# Fitting an antibody to the PhnA protein

How can one binding surface cover an exposed tryptophan and the small side chains around it, while also offering polar partners to nearby acidic residues and bare backbone? That is the problem posed by this site on the PhnA protein from Verrucomicrobiae, where helices meet loops. The binder is an antibody Fv with a heavy and a light chain.

The target sequence, possibly a single domain of the protein: MAALQSFGKDLARRAKSKCELCERAGEKLRIFEVPPEQRDPDMGRCLLLCGRCYEQADEPRRFQPGEHWRVLAGMAWSEIPMVQVMAVRLLRRQQDTQAWAREALATLDLEEEMETLVTECV

The starting design: VH: EVKLVESGGGLVQPGGSLSLSCAASGFKFLFAIMTWVRQPPGKALEWLALIKNKNKTETTEYSASVKGRFTISRDNSQSILYLQMNALRAEDSATYYCTRLDSRIPGLKYWGQGTTLTVSS VL: DIQMTQSPASLSVSVGETVTITCRATKNVDSLLAWYQQKQGRSPQLLVYAASKLVDGVPSRFSGSGSGTQFSLRINSLQSEDFGNYYCQHIFGKHYTFGGGTKLEIK

Folding the sequences together gives this model.
């Protein structure tokens, strides 16, 4: 827990002080560890998320499919690996109910290594 | 270094057939989304077809203008992309480009130099 | 299918001017829009991807903006090497449709 807080400055710099999933600025941001949880804290496994994205990413039962997530069609192409992982996971949660999510996924071409990371935890 | 080299263009009579090839190197060809794009002289770019490997299944998509007449395929062992063109018409006269969609860049970053097809009596 | 409408079809402008080219999609393509430059006799070159991200090496006088169905490419302080044809393209879904192009000519 103390180690995660030590990442805050570097995460904010990487994220340009915006939510790393929906890109909303001007909101309080929280450090999100991308599942599965690592034994040792690793900044490369962390995202900086707004409250809305954090709660819906953290708890599948709280996830609300819909237009809020359309930004993920572009975020699934992120150069930041854990942004890409979470974007693809959240798009896949929506593919049965959201035609735009299926279409966004149809464009993607994930490397086998990245596919493994995406499917480690759903 | 990504490299794409098209070949096989030429002069063909209406109703004829021709196969284009694109030799590819510098990337993992099997996992790439490969496309064909054409440009008639003095006209706009037109996307024609793509081929991709999704969930270890090879899939293809075509524009309406060529569906049923053109077939995209590839030889993954030789890293060669193909376009078989049948029932050619005058409006198929164009420069044909082999292109690749990058895995991290949603756009066609890599283009060959093109090969020219002329369909004429 | 998603159609792309690009305007204007042509522009005649002087070096140093600022130009804006627009592209409209018939359906929401989110940010999956690219811009290309093509000089006569050459292959197209990708300038902008994801609506607003510049390819490495593209001068900062180029900028892209927009999302959803309306997009723009802006060229500030036009240089002589910027003349040529410009195309937008979406890559959303199964097809990768281009706009009709914009010819940028020296006045």

All structures here are computed models, and all effects on binding are predicted from them rather than measured. Residues are numbered sequentially along each chain, not by an antibody scheme.

In the starting model, heavy L101, heavy P106 and light I91 gather around target W77. Light F92 lies against target W100, E103 and A104, while the backbones of light I91 and G93 hydrogen-bond to target T107. The first light-chain loop, CDR-L1, meets target R70 and A73. Each design adds mutations to the running best, which at first is this starting design.

## The central tryptophan and the stretch from target E103 to D109

Under heavy F31→N + heavy P106→L, predicted affinity for the target falls sharply. Beforehand, heavy F31 in CDR-H1 only grazes target D109, while heavy P106 in CDR-H3 rests against target W77. The mutant has no reliable modelled pose, so its contacts cannot be described. Disturbing the tryptophan contact is a plausible cause, but the two mutations cannot be judged separately. Neither is kept.

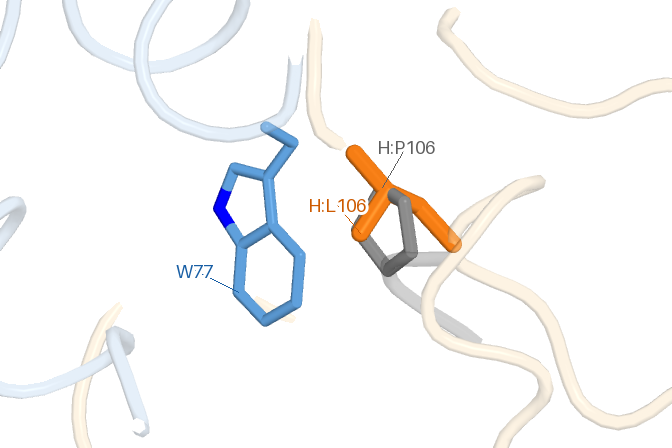
Heavy P106→L beside target W77, with the old side chain in gray, the new one in orange and the target in blue. Throughout, dashed lines are the polar contacts of just the one model drawn; only those that persist from model to model count as bonds in the text.

If light G93→Y is tested, it should come out behind the running best. The tyrosine, in CDR-L3, reaches target E103 and A106, and heavy R104 gains a hydrogen bond to the backbone of target E79. However, the backbone hydrogen bonds from light positions 91 and 93 to target T107 both disappear. Light I91 also stops touching that threonine, and light F92 leaves target W100. A large side chain here seems to displace the loop, costing more than it adds. The glycine stays.

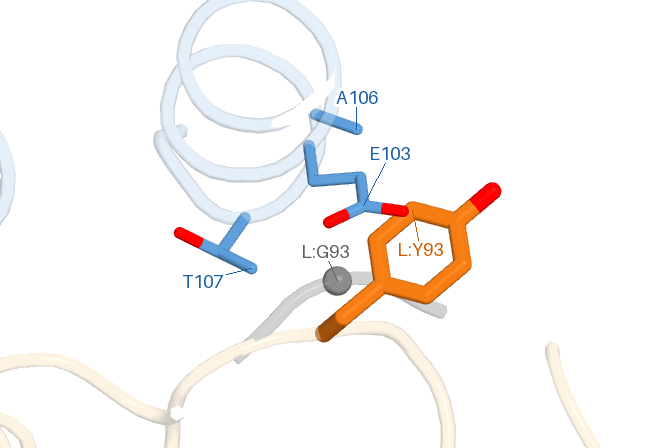
Light G93→Y with target E103, A106 and T107.

The binder with heavy N53→S is predicted to outbind the running best. The asparagine, in CDR-H2, hardly reaches target D109. Serine hydrogen-bonds to that aspartate through both its backbone and its side chain, and heavy K56 now settles against the same residue. The shorter side chain probably lets the loop approach closely enough to use its hydrogen-bond donors. This design becomes the running best.

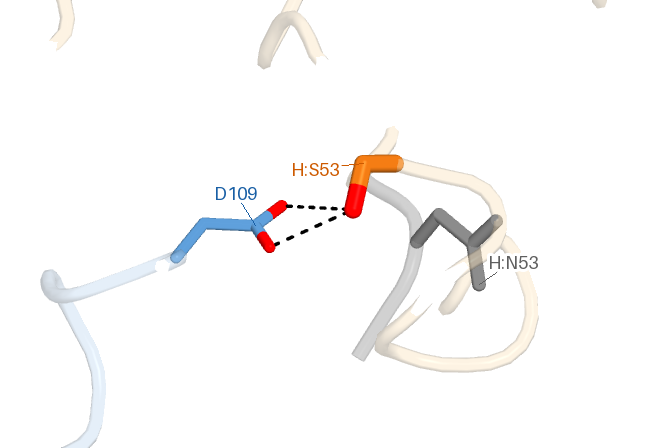
Heavy N53→S next to target D109.

In silico, heavy P106→A should greatly lower affinity for the target. Alanine still touches target W77, and light Y49 even gains a hydrogen bond to target E79, so the contacts do not explain the loss. One possibility is that the proline ring, which restricts backbone rotation, holds CDR-H3 in a shape suited to the tryptophan. The proline is retained.

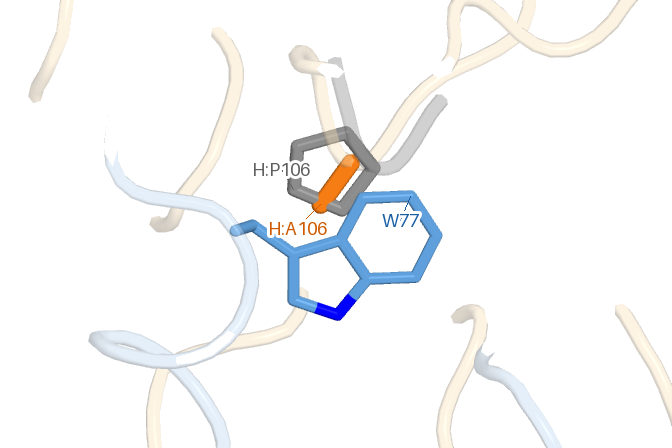
Heavy P106→A next to target W77.

## Around target A73, W77 and the adjoining loop

Scoring of heavy R104→H against the target places it above the running best in predicted binding. In the running best, this CDR-H3 arginine hydrogen-bonds to the backbone of target S78. Histidine bonds to the backbones of both target W77 and S78, and lies against target S78 and E79. Arginine might look like the natural choice near a glutamate, but a compact polar ring appears to fit this stretch of backbone better. The histidine is carried forward along with heavy S53.

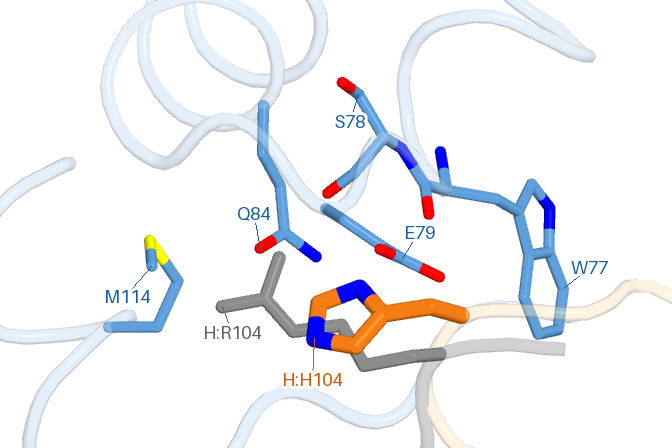
Heavy R104→H among target W77, S78, E79 and Q84.

For binding to the target, heavy L101→I is predicted to be of little consequence. Both isomers make a nonpolar contact from CDR-H3 to target W77, which suggests that this position tolerates a shift in where the side chain branches. With no clear gain, the running best keeps its leucine.

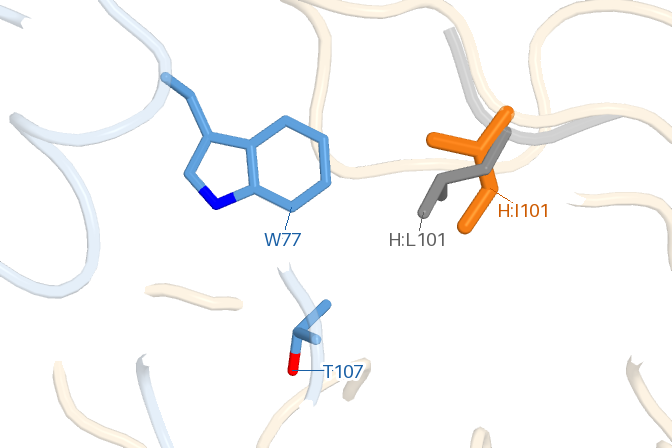
Heavy L101→I with target W77 and T107.

Under light L32→S + light I91→H, computed affinity drops steeply. Light L32 ordinarily covers target A73, and light I91 touches target W77 and T107 while its backbone bonds to the threonine. The mutant cannot be placed on the target with confidence. Making two nonpolar contact residues polar may undo the hydrophobic middle of the interface, though the share of each mutation is unknown. Both are dropped.

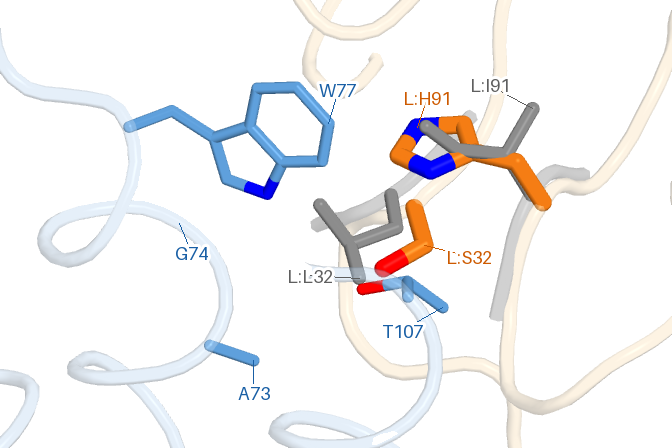
Light L32→S + light I91→H with target A73, G74, W77 and T107.

If light L32→W is tested, it is expected to finish far behind the running best. The new ring keeps the contact with target A73 and extends to target W77 and T107, while heavy F31 picks up target E111. Meanwhile, light N28 and D30 no longer lie against target R70. The likely reading is that the bulky ring crowds the site and shifts CDR-L1, so touching more residues need not mean fitting better. The leucine remains.

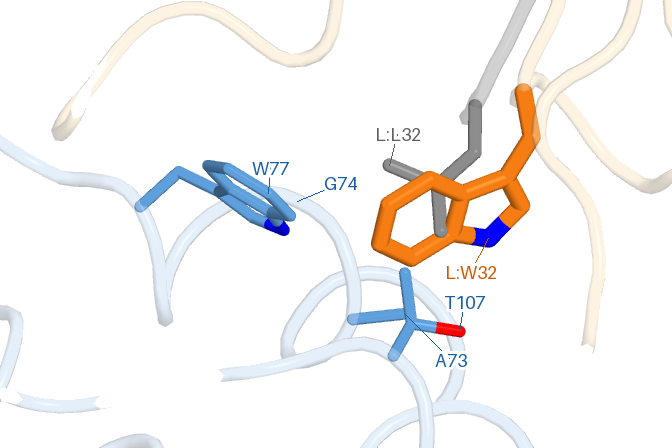
Light L32→W facing target A73, G74, W77 and T107.

## The third loops of the heavy and light chains

The binder with heavy H104→G + light I91→T is predicted to underperform the running best by a wide margin. Glycine gives up the histidine's hydrogen bonds and its contacts with target S78 and E79, leaving only a faint touch on target W77. Threonine at light 91 loses target W77 and the backbone bond to target T107, which it now merely brushes. Heavy N55 also loses a hydrogen bond to the backbone of target L110. Both chains loosen their hold at once, so this design alone cannot apportion the loss. It is set aside.

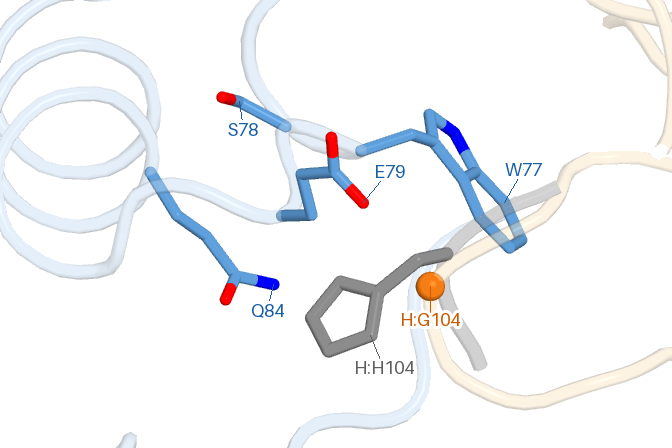
Heavy H104→G with target W77, S78, E79 and Q84.

In silico, light F92→Y should reduce affinity for the target. Phenylalanine spans target W100, E103 and A104, whereas tyrosine keeps only the contact with the glutamate. The side chains differ by a single hydroxyl, and that polar group seems poorly suited to the nonpolar patch formed by target W100 and A104. The phenylalanine stays.

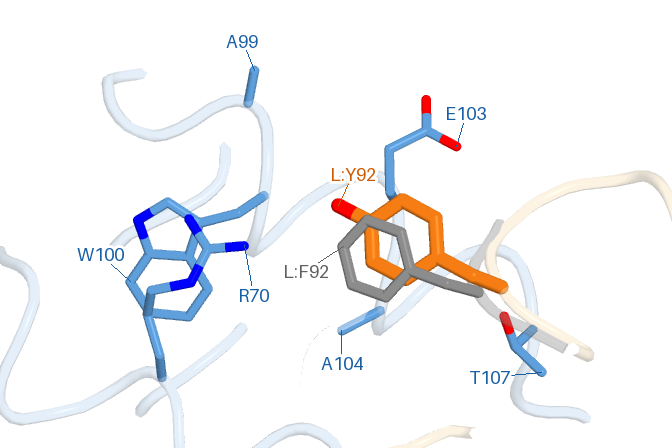
Light F92→Y among target residues including W100, E103, A104 and T107.

Scoring of heavy H104→G alone puts its predicted binding below that of the running best. Again the hydrogen bonds to the backbones of target W77 and S78 vanish, along with the contacts on target S78 and E79, since glycine has no side chain to supply them. The loss is smaller than when light I91→T accompanies it, which implies that the threonine does harm of its own, at least in that pairing. The histidine is retained.

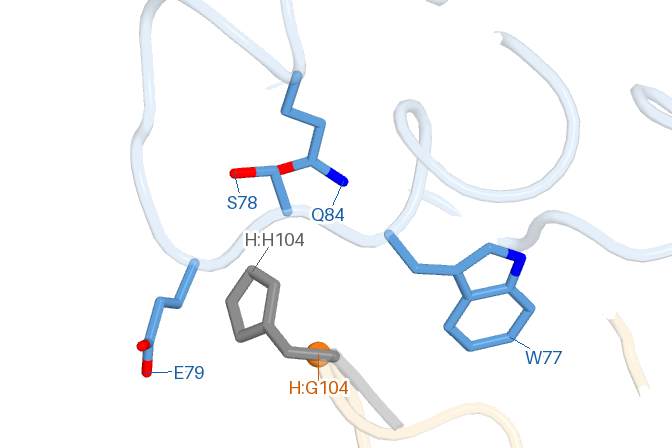
Heavy H104→G beside target W77, S78, E79 and Q84.

## The charged residues: target D109, R70 and E103

For binding to the target, heavy S53→K is predicted to be harmful. Lysine keeps the backbone hydrogen bond to target D109 but loses the side-chain bond, and no salt bridge replaces it. Heavy N55 loses its bond to the backbone of target L110. Heavy K56 parts from target D109, although it also escapes the like charge of target R92. Together with the earlier asparagine, this suggests that a small hydrogen-bond donor serves here better than a longer side chain, even one of complementary charge. The serine stays.

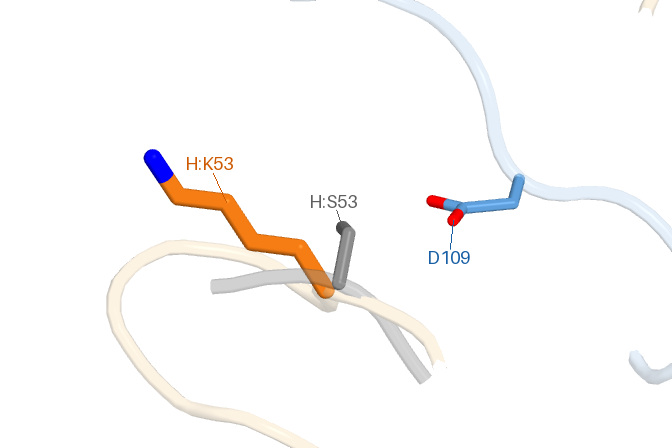
Heavy S53→K next to target D109.

Under heavy K56→N + light D30→A, modelled affinity for the target goes up. Heavy K56 touches target D109 but holds its positive charge near target R92. Asparagine removes that repulsion, keeps the contact and adds a hydrogen bond to the aspartate, while heavy K52 gains a bond to the backbone of target L108. In CDR-L1, alanine gives up the salt bridge from light D30 to target R70 and only skims target R70 and A73. The contacts point to the heavy-chain mutation as the source of the gain, but neither mutation is tried alone. Both enter the running best.

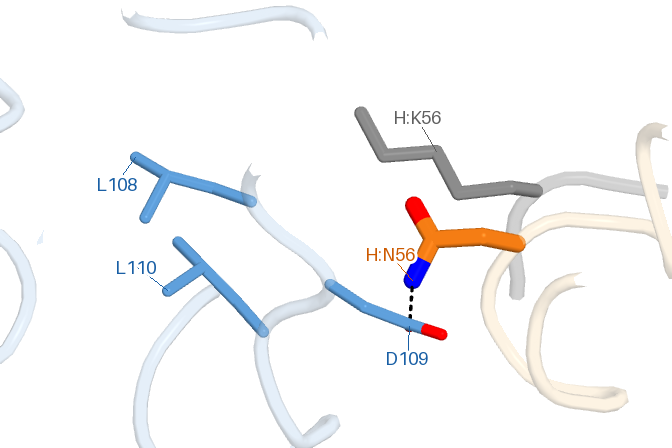
Heavy K56→N with target L108, D109 and L110.

If light F92→K is tested, it is predicted to fall far behind the running best. Lysine lies against target E103 and forms a salt bridge with it, but abandons target W100 and A104. Tyrosine loses the same contacts, which supports the inference that covering this nonpolar patch is the main job of the position. A salt bridge, whose partners must shed water to meet, apparently cannot compensate. The mutation is not kept.

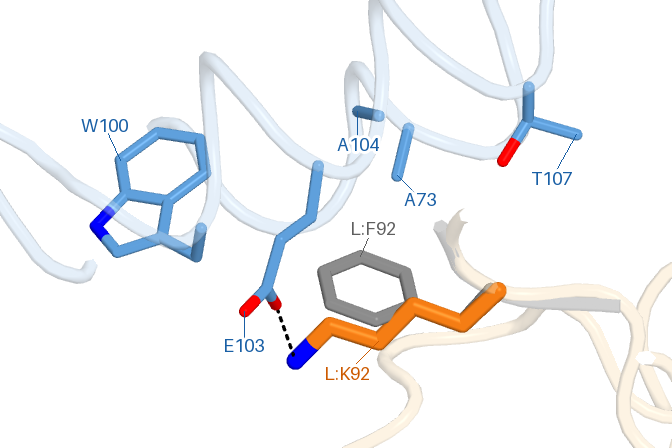
Light F92→K among target residues including W100, E103, A104 and T107.

## The whole interface

The best design overall carries heavy N53→S + heavy K56→N + heavy R104→H + light D30→A. It is predicted to bind far better than the starting design, and its interface is modelled with confidence.

Its sequence: VH: EVKLVESGGGLVQPGGSLSLSCAASGFKFLFAIMTWVRQPPGKALEWLALIKSKNNTETTEYSASVKGRFTISRDNSQSILYLQMNALRAEDSATYYCTRLDSHIPGLKYWGQGTTLTVSS VL: DIQMTQSPASLSVSVGETVTITCRATKNVASLLAWYQQKQGRSPQLLVYAASKLVDGVPSRFSGSGSGTQFSLRINSLQSEDFGNYYCQHIFGKHYTFGGGTKLEIK

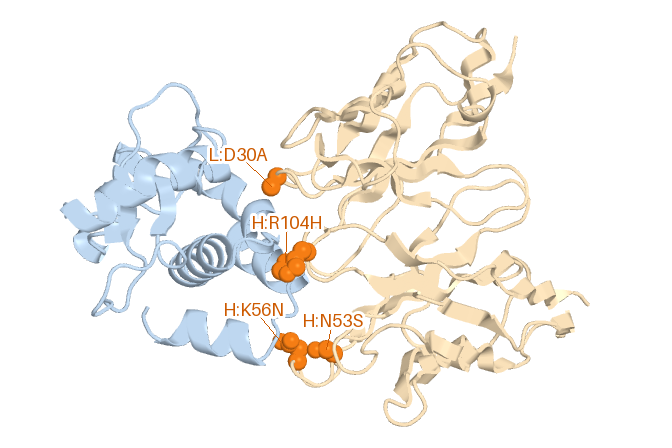
The final complex, with the target in pale blue, the binder in pale orange and the side chains that differ from the start as orange spheres.

The predictions favor a closely fitted nonpolar centre. Target W77 is best served by proline at heavy 106, leucine or isoleucine at heavy 101 and, judging from paired mutations, isoleucine at light 91. Leucine at light 32 suits target A73, phenylalanine at light 92 covers target W100 and A104, and glycine at light 93 appears to let the backbone reach target T107.

Around that centre, they favor compact hydrogen-bonding side chains: histidine at heavy 104 for the backbone of target W77 and S78, and serine at heavy 53, probably helped by asparagine at heavy 56, for target D109. They argue against added bulk at light 32 or 93, polar groups at light 92, and trimming heavy 104 or 106. They also give no support to lysine at heavy 53 or light 92, even though an acidic target residue lies beside each.